Nanobody variants against an actinomycete acyl carrier protein

Target, an acyl carrier protein from Actinomycetes: MWDDRFEEVLRRFLPYLAESQEVRGSIRLRDVGLDSIAMVELLSVLEKEYDVRLDDEALRPETFETPATLWSALAAARA

Starting nanobody (VHH): EVQLVESGGRLVRTGGSLRLSCAASGFTSGIKAMGWFRQAPGKEREVVAAISVELGRTWHADFVKGRFTISRDNAKNTVYLQMNSLKPEDTAVYYCAANVRLSENVYKKYWGQGTQVTVSS

Predicted structure:
């Protein structure tokens, strides 16, 4: 699925996810603390970490719903 | 500590335009993203637009798409909201917010005191 780098970045934006909790692909990111402004910050950090740029179509609220949807958009941009 | 001061809110007619400004001061090197929210009387505060500091990536809510544009200029500690084609339903107090990294794993959101935008028919 995703690598450790993705999970390390993602956890910085999830204040309500306990350190002992697994980052499951289906958890809803807003339920574990991703807020609307943090979403755009998270995007920028990931684009820098993976040296990619998501296009405007990928910049939808649905993209940031879960770790799986976010990784899918990021992986597609790397292809 | 970060302080945010909004300005530019006023009365305008339907179809008019306004530009809001939000100047940040204090520990501005910790600011990672900024955005605009609005709150109409009797409604919950809702996000309007956001911009990242790092790469300048922007996001706009669907209800303002094509009408409002968030931007950040060379000052880098000031964000703007250009509001065009204003409607009476855009009447609200507009708040600036910033997500700030205060230290290692300490993050905090700061709010301005708001600026009133009133759109008359």
């Amino acid at each position: 699925m995703w690598d450790d780098r993705f999970e390390e970045v993602l956890r910085r934006f999830l204040p309500y996810l306990a350190e002992s909790q697994e980052v499951r692909g289906s958890i809803r990111l807003r339920d574990v603390g991703l807020d609307s402004i943090a979403m755009v910050e998270l995007l920028s950090v990931l684009e820098k970490e993976y040296d990619v740029r998501l296009d405007d179509e990928a910049l939808r609220p649905e993209t940031f719903e879960t770790p799986a949807t976010l990784w899918s958009a990021l992986a597609a941009a790397r292809a | 500590e970060v302080q945010l001061v909004e300005s530019g809110g006023r009365l305008v007619r339907t179809g008019g335009s306004l530009r809001l400004s939000c100047a940040a001061s204090g520990f501005t090197s910790g600011i990672k993203a900024m955005g605009w929210f609005r709150q109409a009387p009797g409604k919950e505060r809702e996000v309007v637009a956001a911009i990242s500091v790092e790469l300048g990536r922007t996001w706009h809510a669907d209800f303002v798409k094509g009408r409002f544009t968030i931007s950040r200029d060379n000052a880098k500690n000031t964000v703007y909201l250009q509001m065009n084609s204003l409607k009476p339903e855009d009447t609200a107090v507009y708040y600036c917010a910033a997500n700030v990294r205060l230290s290692e794993n300490v993050y905090k959101k700061y709010w301005g005191q708001g600026t009133q935008v009133t759109v008359s028919s």

The site centres on the target's helical stretch from S36 to K48. Its hydrophobic residues I37, M39, V40 and L43 lie among polar ones, including E41, S44 and E47. Target R12 and F13 contribute from another helix, and D35, R53, L54 and L59 from loops. The nanobody's CDR2 covers much of the main helix, CDR1 meets target E41, and CDR3 reaches target R12, D35 and I37.

Structures and outcomes here are all model predictions, so experiments might show something different. Numbering is sequential along each chain and follows no antibody scheme. Mutations are always in the binder, and each trial builds on the running best, initially the starting design.

Trial 1 makes K32E, and predicted recognition of the target deteriorates. In CDR1, K32 rests against target E41. Glutamate keeps that contact but sets one negative charge beside another, so repulsion is a likely cost.

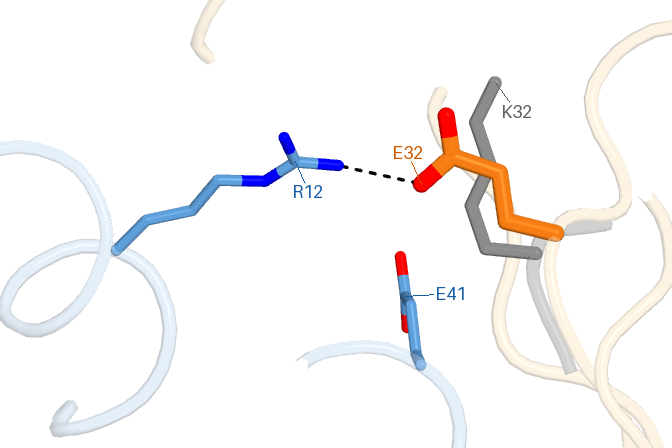
K32E beside target R12 and E41, with the old side chain in gray, the new one in orange and target residues in blue. Throughout, dashed lines are the polar contacts of just the one model drawn; the text counts only contacts that most of the models share.

Trial 2 is G35M, which, judged against the running best, confers greatly diminished predicted binding. G35 in CDR1 only grazes target I37, and the variant cannot be placed on the target with confidence. There may be no room for a long side chain where glycine has none.

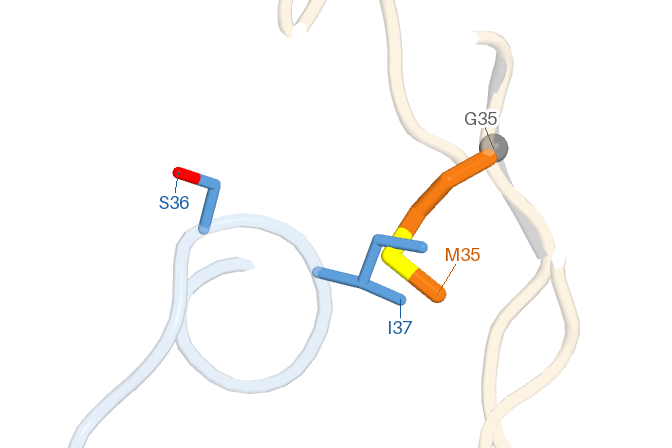
G35M near target S36 and I37, with the variant laid onto the earlier design's pose.

With R57Y + A97T + N99F in trial 3, the binder is expected to bind less avidly. R57 in CDR2 forms a salt bridge with target E47 and a hydrogen bond to the backbone of target L54. Tyrosine loses both, though it still lies against target L43 and L59. In CDR3, T97 meets target I37, and F99 shifts from target I37 to F13, A38 and E41. Binder S52 also loses its hydrogen bond to target S44. The lost polar contacts may outweigh the new packing, but the three effects cannot be separated.

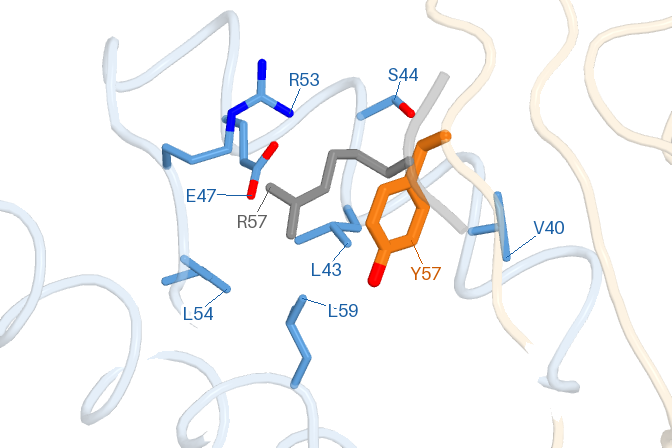
R57Y among target L43, E47, R53, L54 and L59.

Should K32N be made, as in trial 4, modelled recognition deteriorates. The shorter asparagine hardly reaches target E41, and binder E54 stops packing against target K48. Since a neutral residue falls short here as an acidic one does, lysine's length and positive charge probably make a contribution of their own.

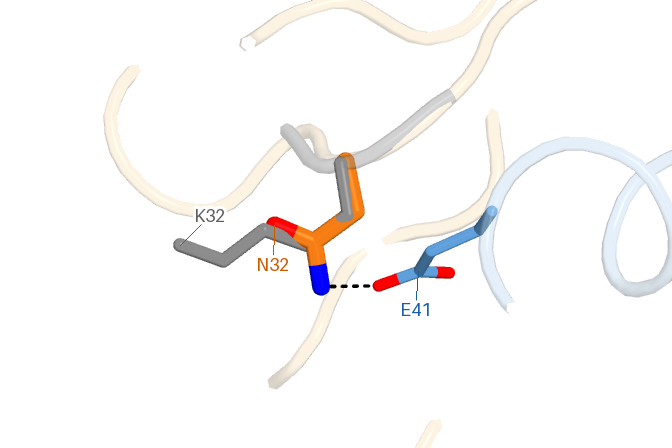
K32N beside target E41.

Trial 5 combines L55Q + R57K + K109V and confers much weaker predicted binding than the running best. Beforehand, L55 in CDR2 leans on target S44, while R57 and the CDR3 residue K109 form salt bridges with target E47 and D35 respectively. No reliable complex emerges for the variant. Disturbing charge pairs at both ends of the helix is a plausible cause.

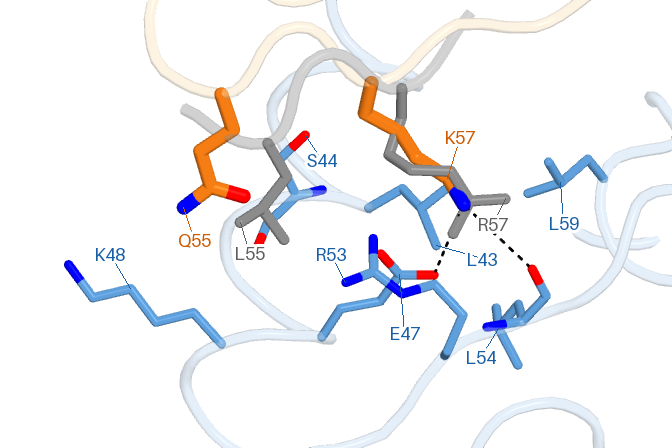
R57K and L55Q near target L43, S44, E47 and K48.

With K109L alone in trial 6, the binder is predicted to hold the target less tightly. Leucine settles against target D35 and I37 but cannot form lysine's salt bridge with D35. The added packing apparently does not pay for leaving that carboxylate without its partner.

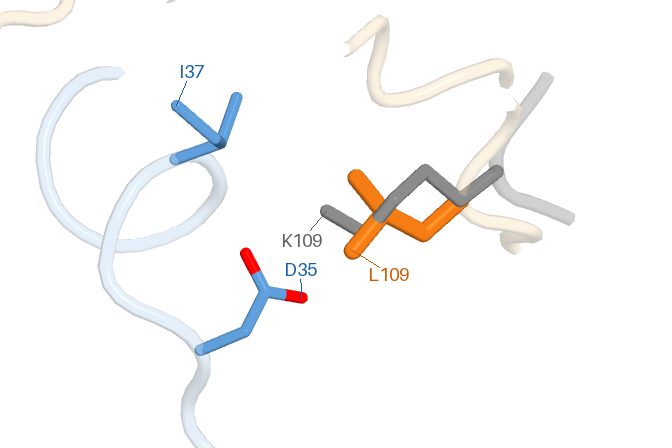
K109L beside target D35 and I37.

Trial 7 makes M34N, and computed recognition improves. This CDR1 position only brushes target I37 with either side chain, so its own contacts do not explain the gain. Elsewhere, R101 in CDR3 trades a close approach to the positive charge of target R12 for a hydrogen bond to that residue's backbone, which suggests an indirect adjustment of the loops. M34N is carried forward.

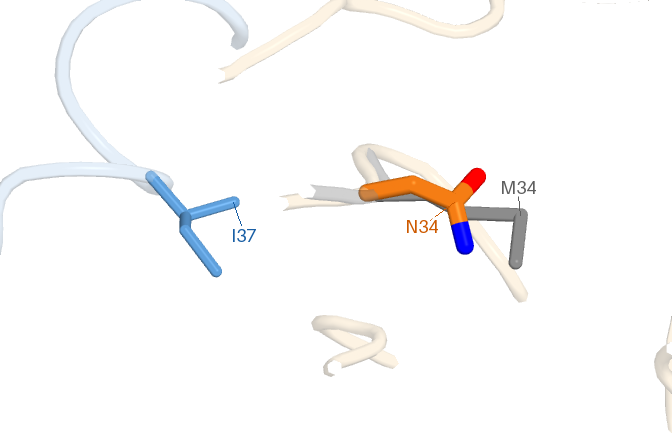
M34N near target I37.

Against this new running best, S52M in trial 8 confers sharply diminished predicted binding. S52 in CDR2 sits against target V40 and hydrogen-bonds to target S44. With methionine there is no dependable model of the complex. Serine probably suits a tight space against the helix, where methionine adds bulk and removes the hydroxyl.

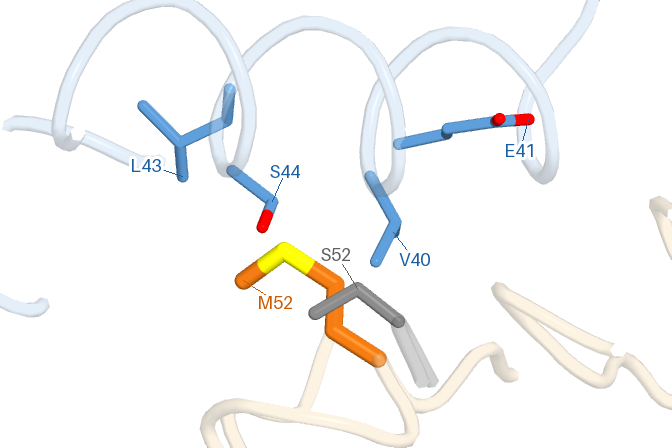
S52M among target V40, E41, L43 and S44.

With N34R + E54S + R101A in trial 9, the binder is expected to bind far less avidly. E54 in CDR2 packs against target K48 and forms a salt bridge with it, whereas serine retains only a glancing contact with target S44. A101 gives up the hydrogen bond to target R12, and R34 remains at the fringe of target I37. Contacts thus disappear on both sides of the site with nothing to replace them, which may account for the size of the drop.

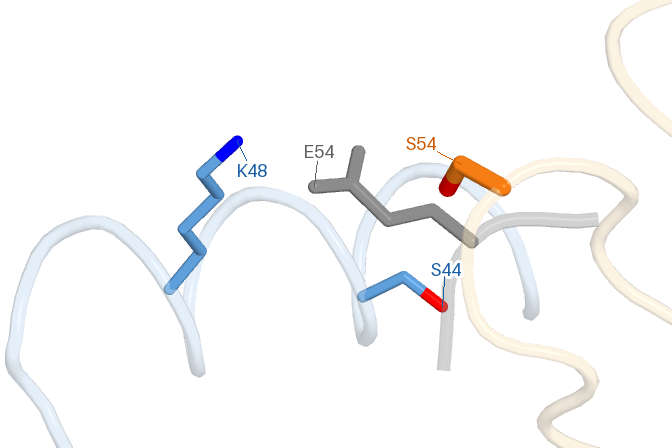
E54S beside target S44 and K48.

Should S52Y + R57K + N99I be made, as in trial 10, predicted recognition deteriorates severely. The original residues make polar contacts with target S44, E47 and D35 respectively, and R57 by now also pairs with target D56. The variant's placement is too uncertain to read contacts from. A bulky residue at position 52 could be enough, judging by S52M, although the other mutations may contribute.

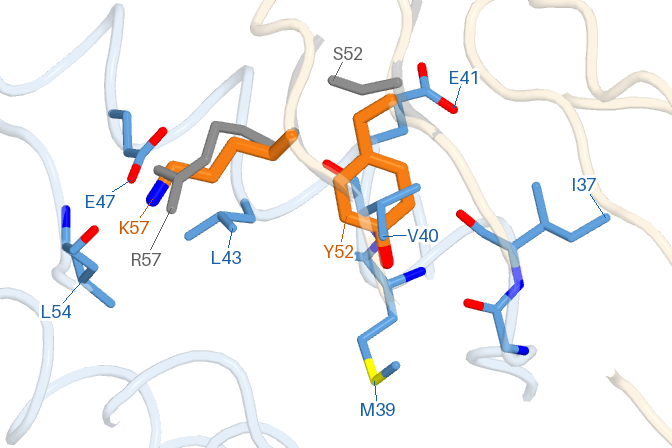
R57K and S52Y near target V40, L43, E47 and L54, with the variant superimposed on the earlier design's pose.

Trial 11 is K32N + R101K + E104V, which confers weaker modelled binding than the running best. N32 again falls short of packing against target E41. In CDR3, K101 keeps the positive charge but loses the hydrogen bond to target R12, and V104 lacks even glutamate's faint contact with that residue. K32N is unfavorable alone in trial 4, so this result says little about the other two mutations.

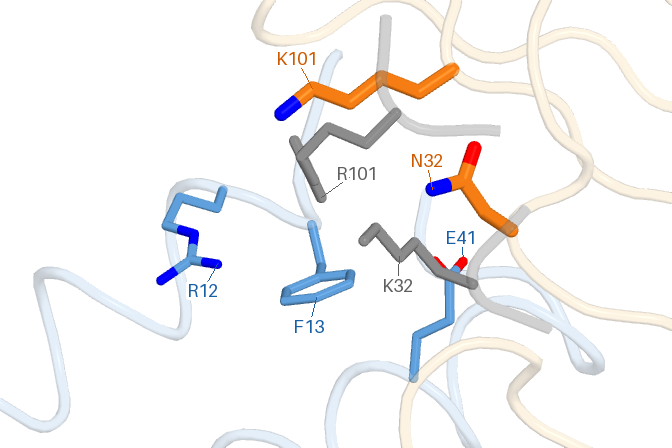
R101K and K32N near target R12, F13 and E41.

With N99R in trial 12, the binder is predicted to bind more avidly. N99 in CDR3 touches target I37 and hydrogen-bonds to target D35. Arginine gives up that bond but extends across target F13, I37 and A38 and forms a salt bridge with target E41. Its long aliphatic stem and charged tip seem well matched to a hydrophobic patch bordered by an acid. The gain comes even though binder R101 loses its hydrogen bond and again sits near the charge of target R12. N99R joins M34N in the running best.

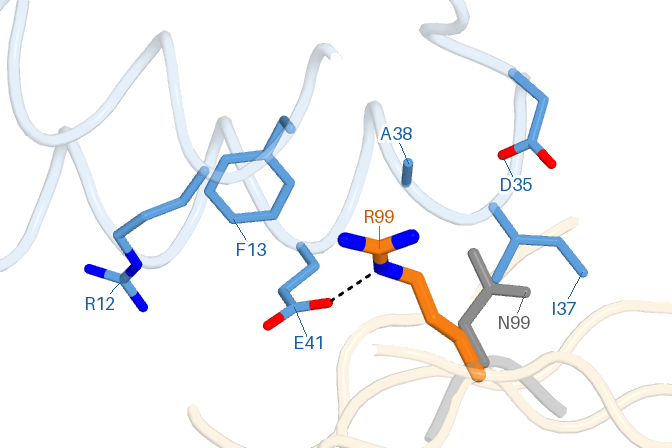
N99R among target F13, D35, I37, A38 and E41.

Trial 13 makes R57W, and computed recognition deteriorates steeply. Tryptophan packs against target L43, R53 and L59, but the salt bridge to target E47 and the hydrogen bond to the backbone of target L54 are gone. Because the mutation stands alone, it is the clearest evidence that arginine's polar contacts matter here, apparently more than any repulsion from nearby target R53.

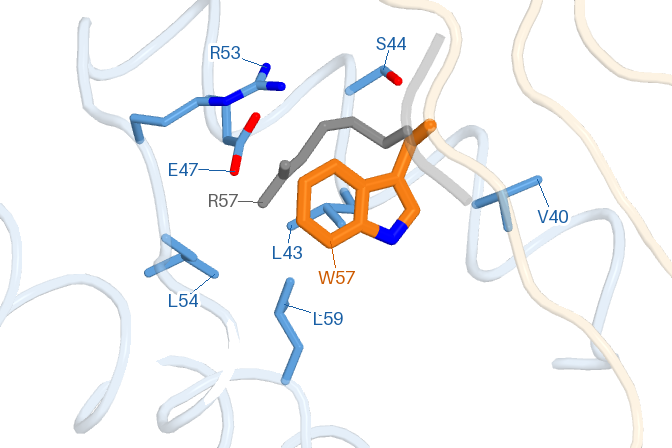
R57W among target L43, E47, R53, L54 and L59.

Judged against the running best, N34S + S52K + R101V in trial 14 confers greatly reduced predicted binding. No trustworthy arrangement of the two proteins results. Valine would remove the like charge beside target R12, but lysine puts another long side chain where S52 fits against target V40 and S44. That makes S52K the likeliest cause, though it is not isolated.

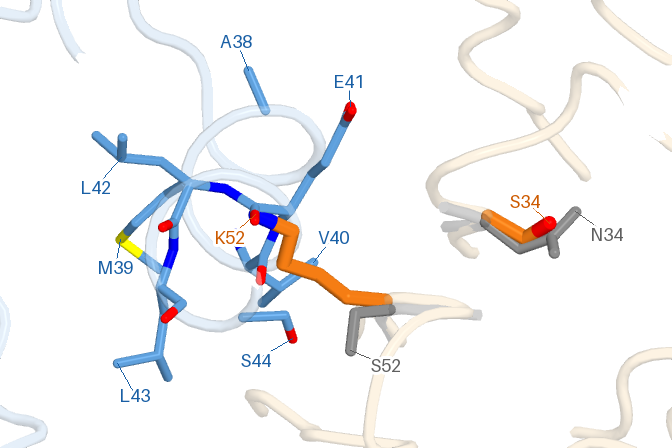
S52K and N34S near target V40, E41, L43 and S44, with the variant laid onto the earlier design's pose.

With K32N + A33K + Y107R in trial 15, the binder is expected to bind much less tightly. All three original residues lie by target E41: K32 rests on it, Y107 in CDR3 hydrogen-bonds to it, and A33 in CDR1 skims it along with target I37 and V40. The variant has no convincing docked position. Extra positive charge might seem suited to an acidic neighbor, but lysine may simply not fit in alanine's space.

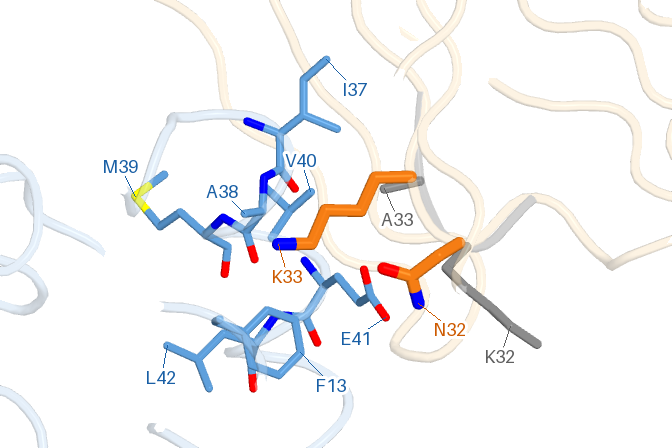
A33K and K32N near target I37, V40 and E41, with the variant superimposed on the earlier design's pose.

Should A50V + E54L + T58A be made, as in trial 16, predicted recognition improves. All three lie in CDR2. Where A50 meets only target V40, valine covers target S36, I37 and V40. Leucine at position 54 gives up the salt bridge to target K48 and lies along target S44, V45 and K48. A58 makes only marginal contact with target V40 and L59, and framework F37 loses its packing against target I37. Broader hydrophobic coverage of the helix is a reasonable explanation, but no single mutation can take the credit. All three are carried forward.

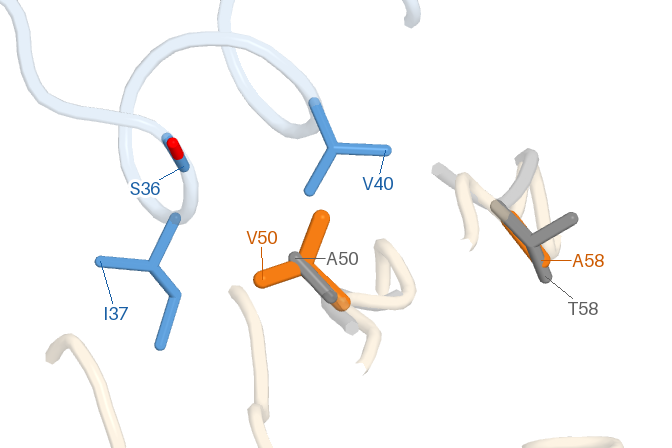
A50V and T58A near target S36, I37 and V40.

Trial 17 is I51P + R101S + N105H, which confers far weaker modelled binding than the running best. I51 in CDR2 scarcely contacts target V40, and R101 and N105 in CDR3 sit by target R12. These modest contacts do not explain so large a loss, and the variant cannot be positioned reliably. Proline may distort the backbone between binder V50 and S52, since it restricts backbone angles and lacks an amide hydrogen.

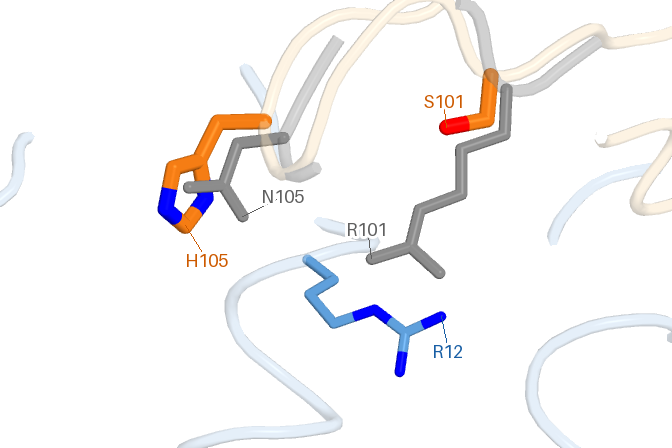
R101S and N105H near target R12, with the variant laid onto the earlier design's pose.

With W59I + R99W + R101Q in trial 18, the binder is predicted to bind less avidly. W59 in CDR2 rests on target M39, and isoleucine keeps that contact while adding target V40, L59, R60, P61 and F64. W99 lies against target D35, I37 and A38 but loses target F13 and the salt bridge to target E41. Q101 makes no lasting contact, and binder D62 comes close to the like charge of target E62. Less favorable electrostatics may outweigh the wider packing, and the running best is unchanged.

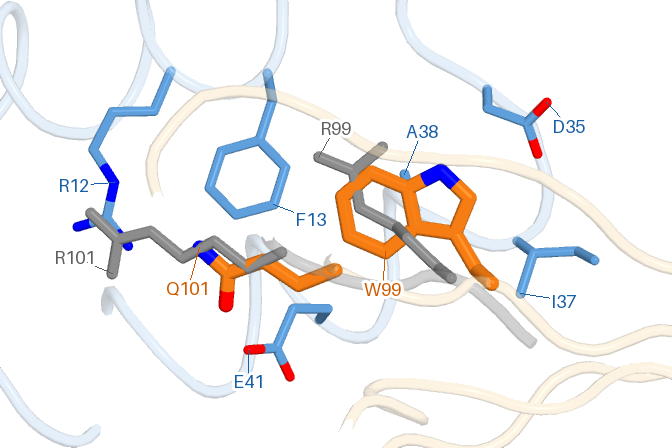
R99W and R101Q among target R12, F13, D35, I37, A38 and E41.

The best design overall comes from trial 16 and carries M34N + A50V + E54L + T58A + N99R. Its predicted binding is far better than that of the starting design, and its interface is modelled with confidence.

Final sequence: EVQLVESGGRLVRTGGSLRLSCAASGFTSGIKANGWFRQAPGKEREVVAVISVLLGRAWHADFVKGRFTISRDNAKNTVYLQMNSLKPEDTAVYYCAARVRLSENVYKKYWGQGTQVTVSS

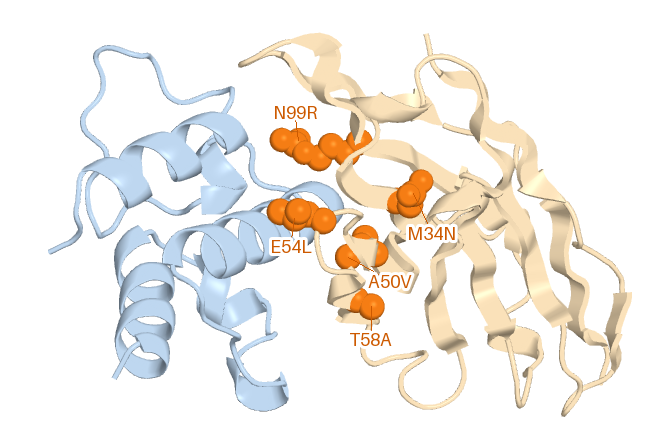
The whole final complex, with the target in pale blue, the binder in pale orange and the side chains that differ from the start as orange spheres.

The predictions favor a binder that covers the target's main helix with nonpolar side chains and meets its acidic residues with long, positive ones. Binder R57 pairs with target E47 and bonds to the backbone of target L54. Binder R99 crosses target F13, I37 and A38 to pair with E41, binder K32 rests on that same glutamate, and binder K109 pairs with target D35. Single mutations support each of these four choices.

Along the helix, the favored design packs binder V47, V50, L54, L55 and W59 against the target, although none of these is tested alone. Binder position 52 appears to need a small hydrogen-bonding residue such as serine for target S44. Asparagine is preferred to methionine at binder position 34, probably for indirect reasons.

The predictions disfavor an acid at binder position 32, bulk at 35 or 52, and exchanging the salt bridges at 57 or 109 for hydrophobic contact. On the weaker evidence of combined mutations, they also argue against lysine at 33, proline at 51 and aromatic residues at 99. The salt bridge to target K48 appears dispensable when packing replaces it, whereas those to target D35, E41 and E47 are the ones to keep.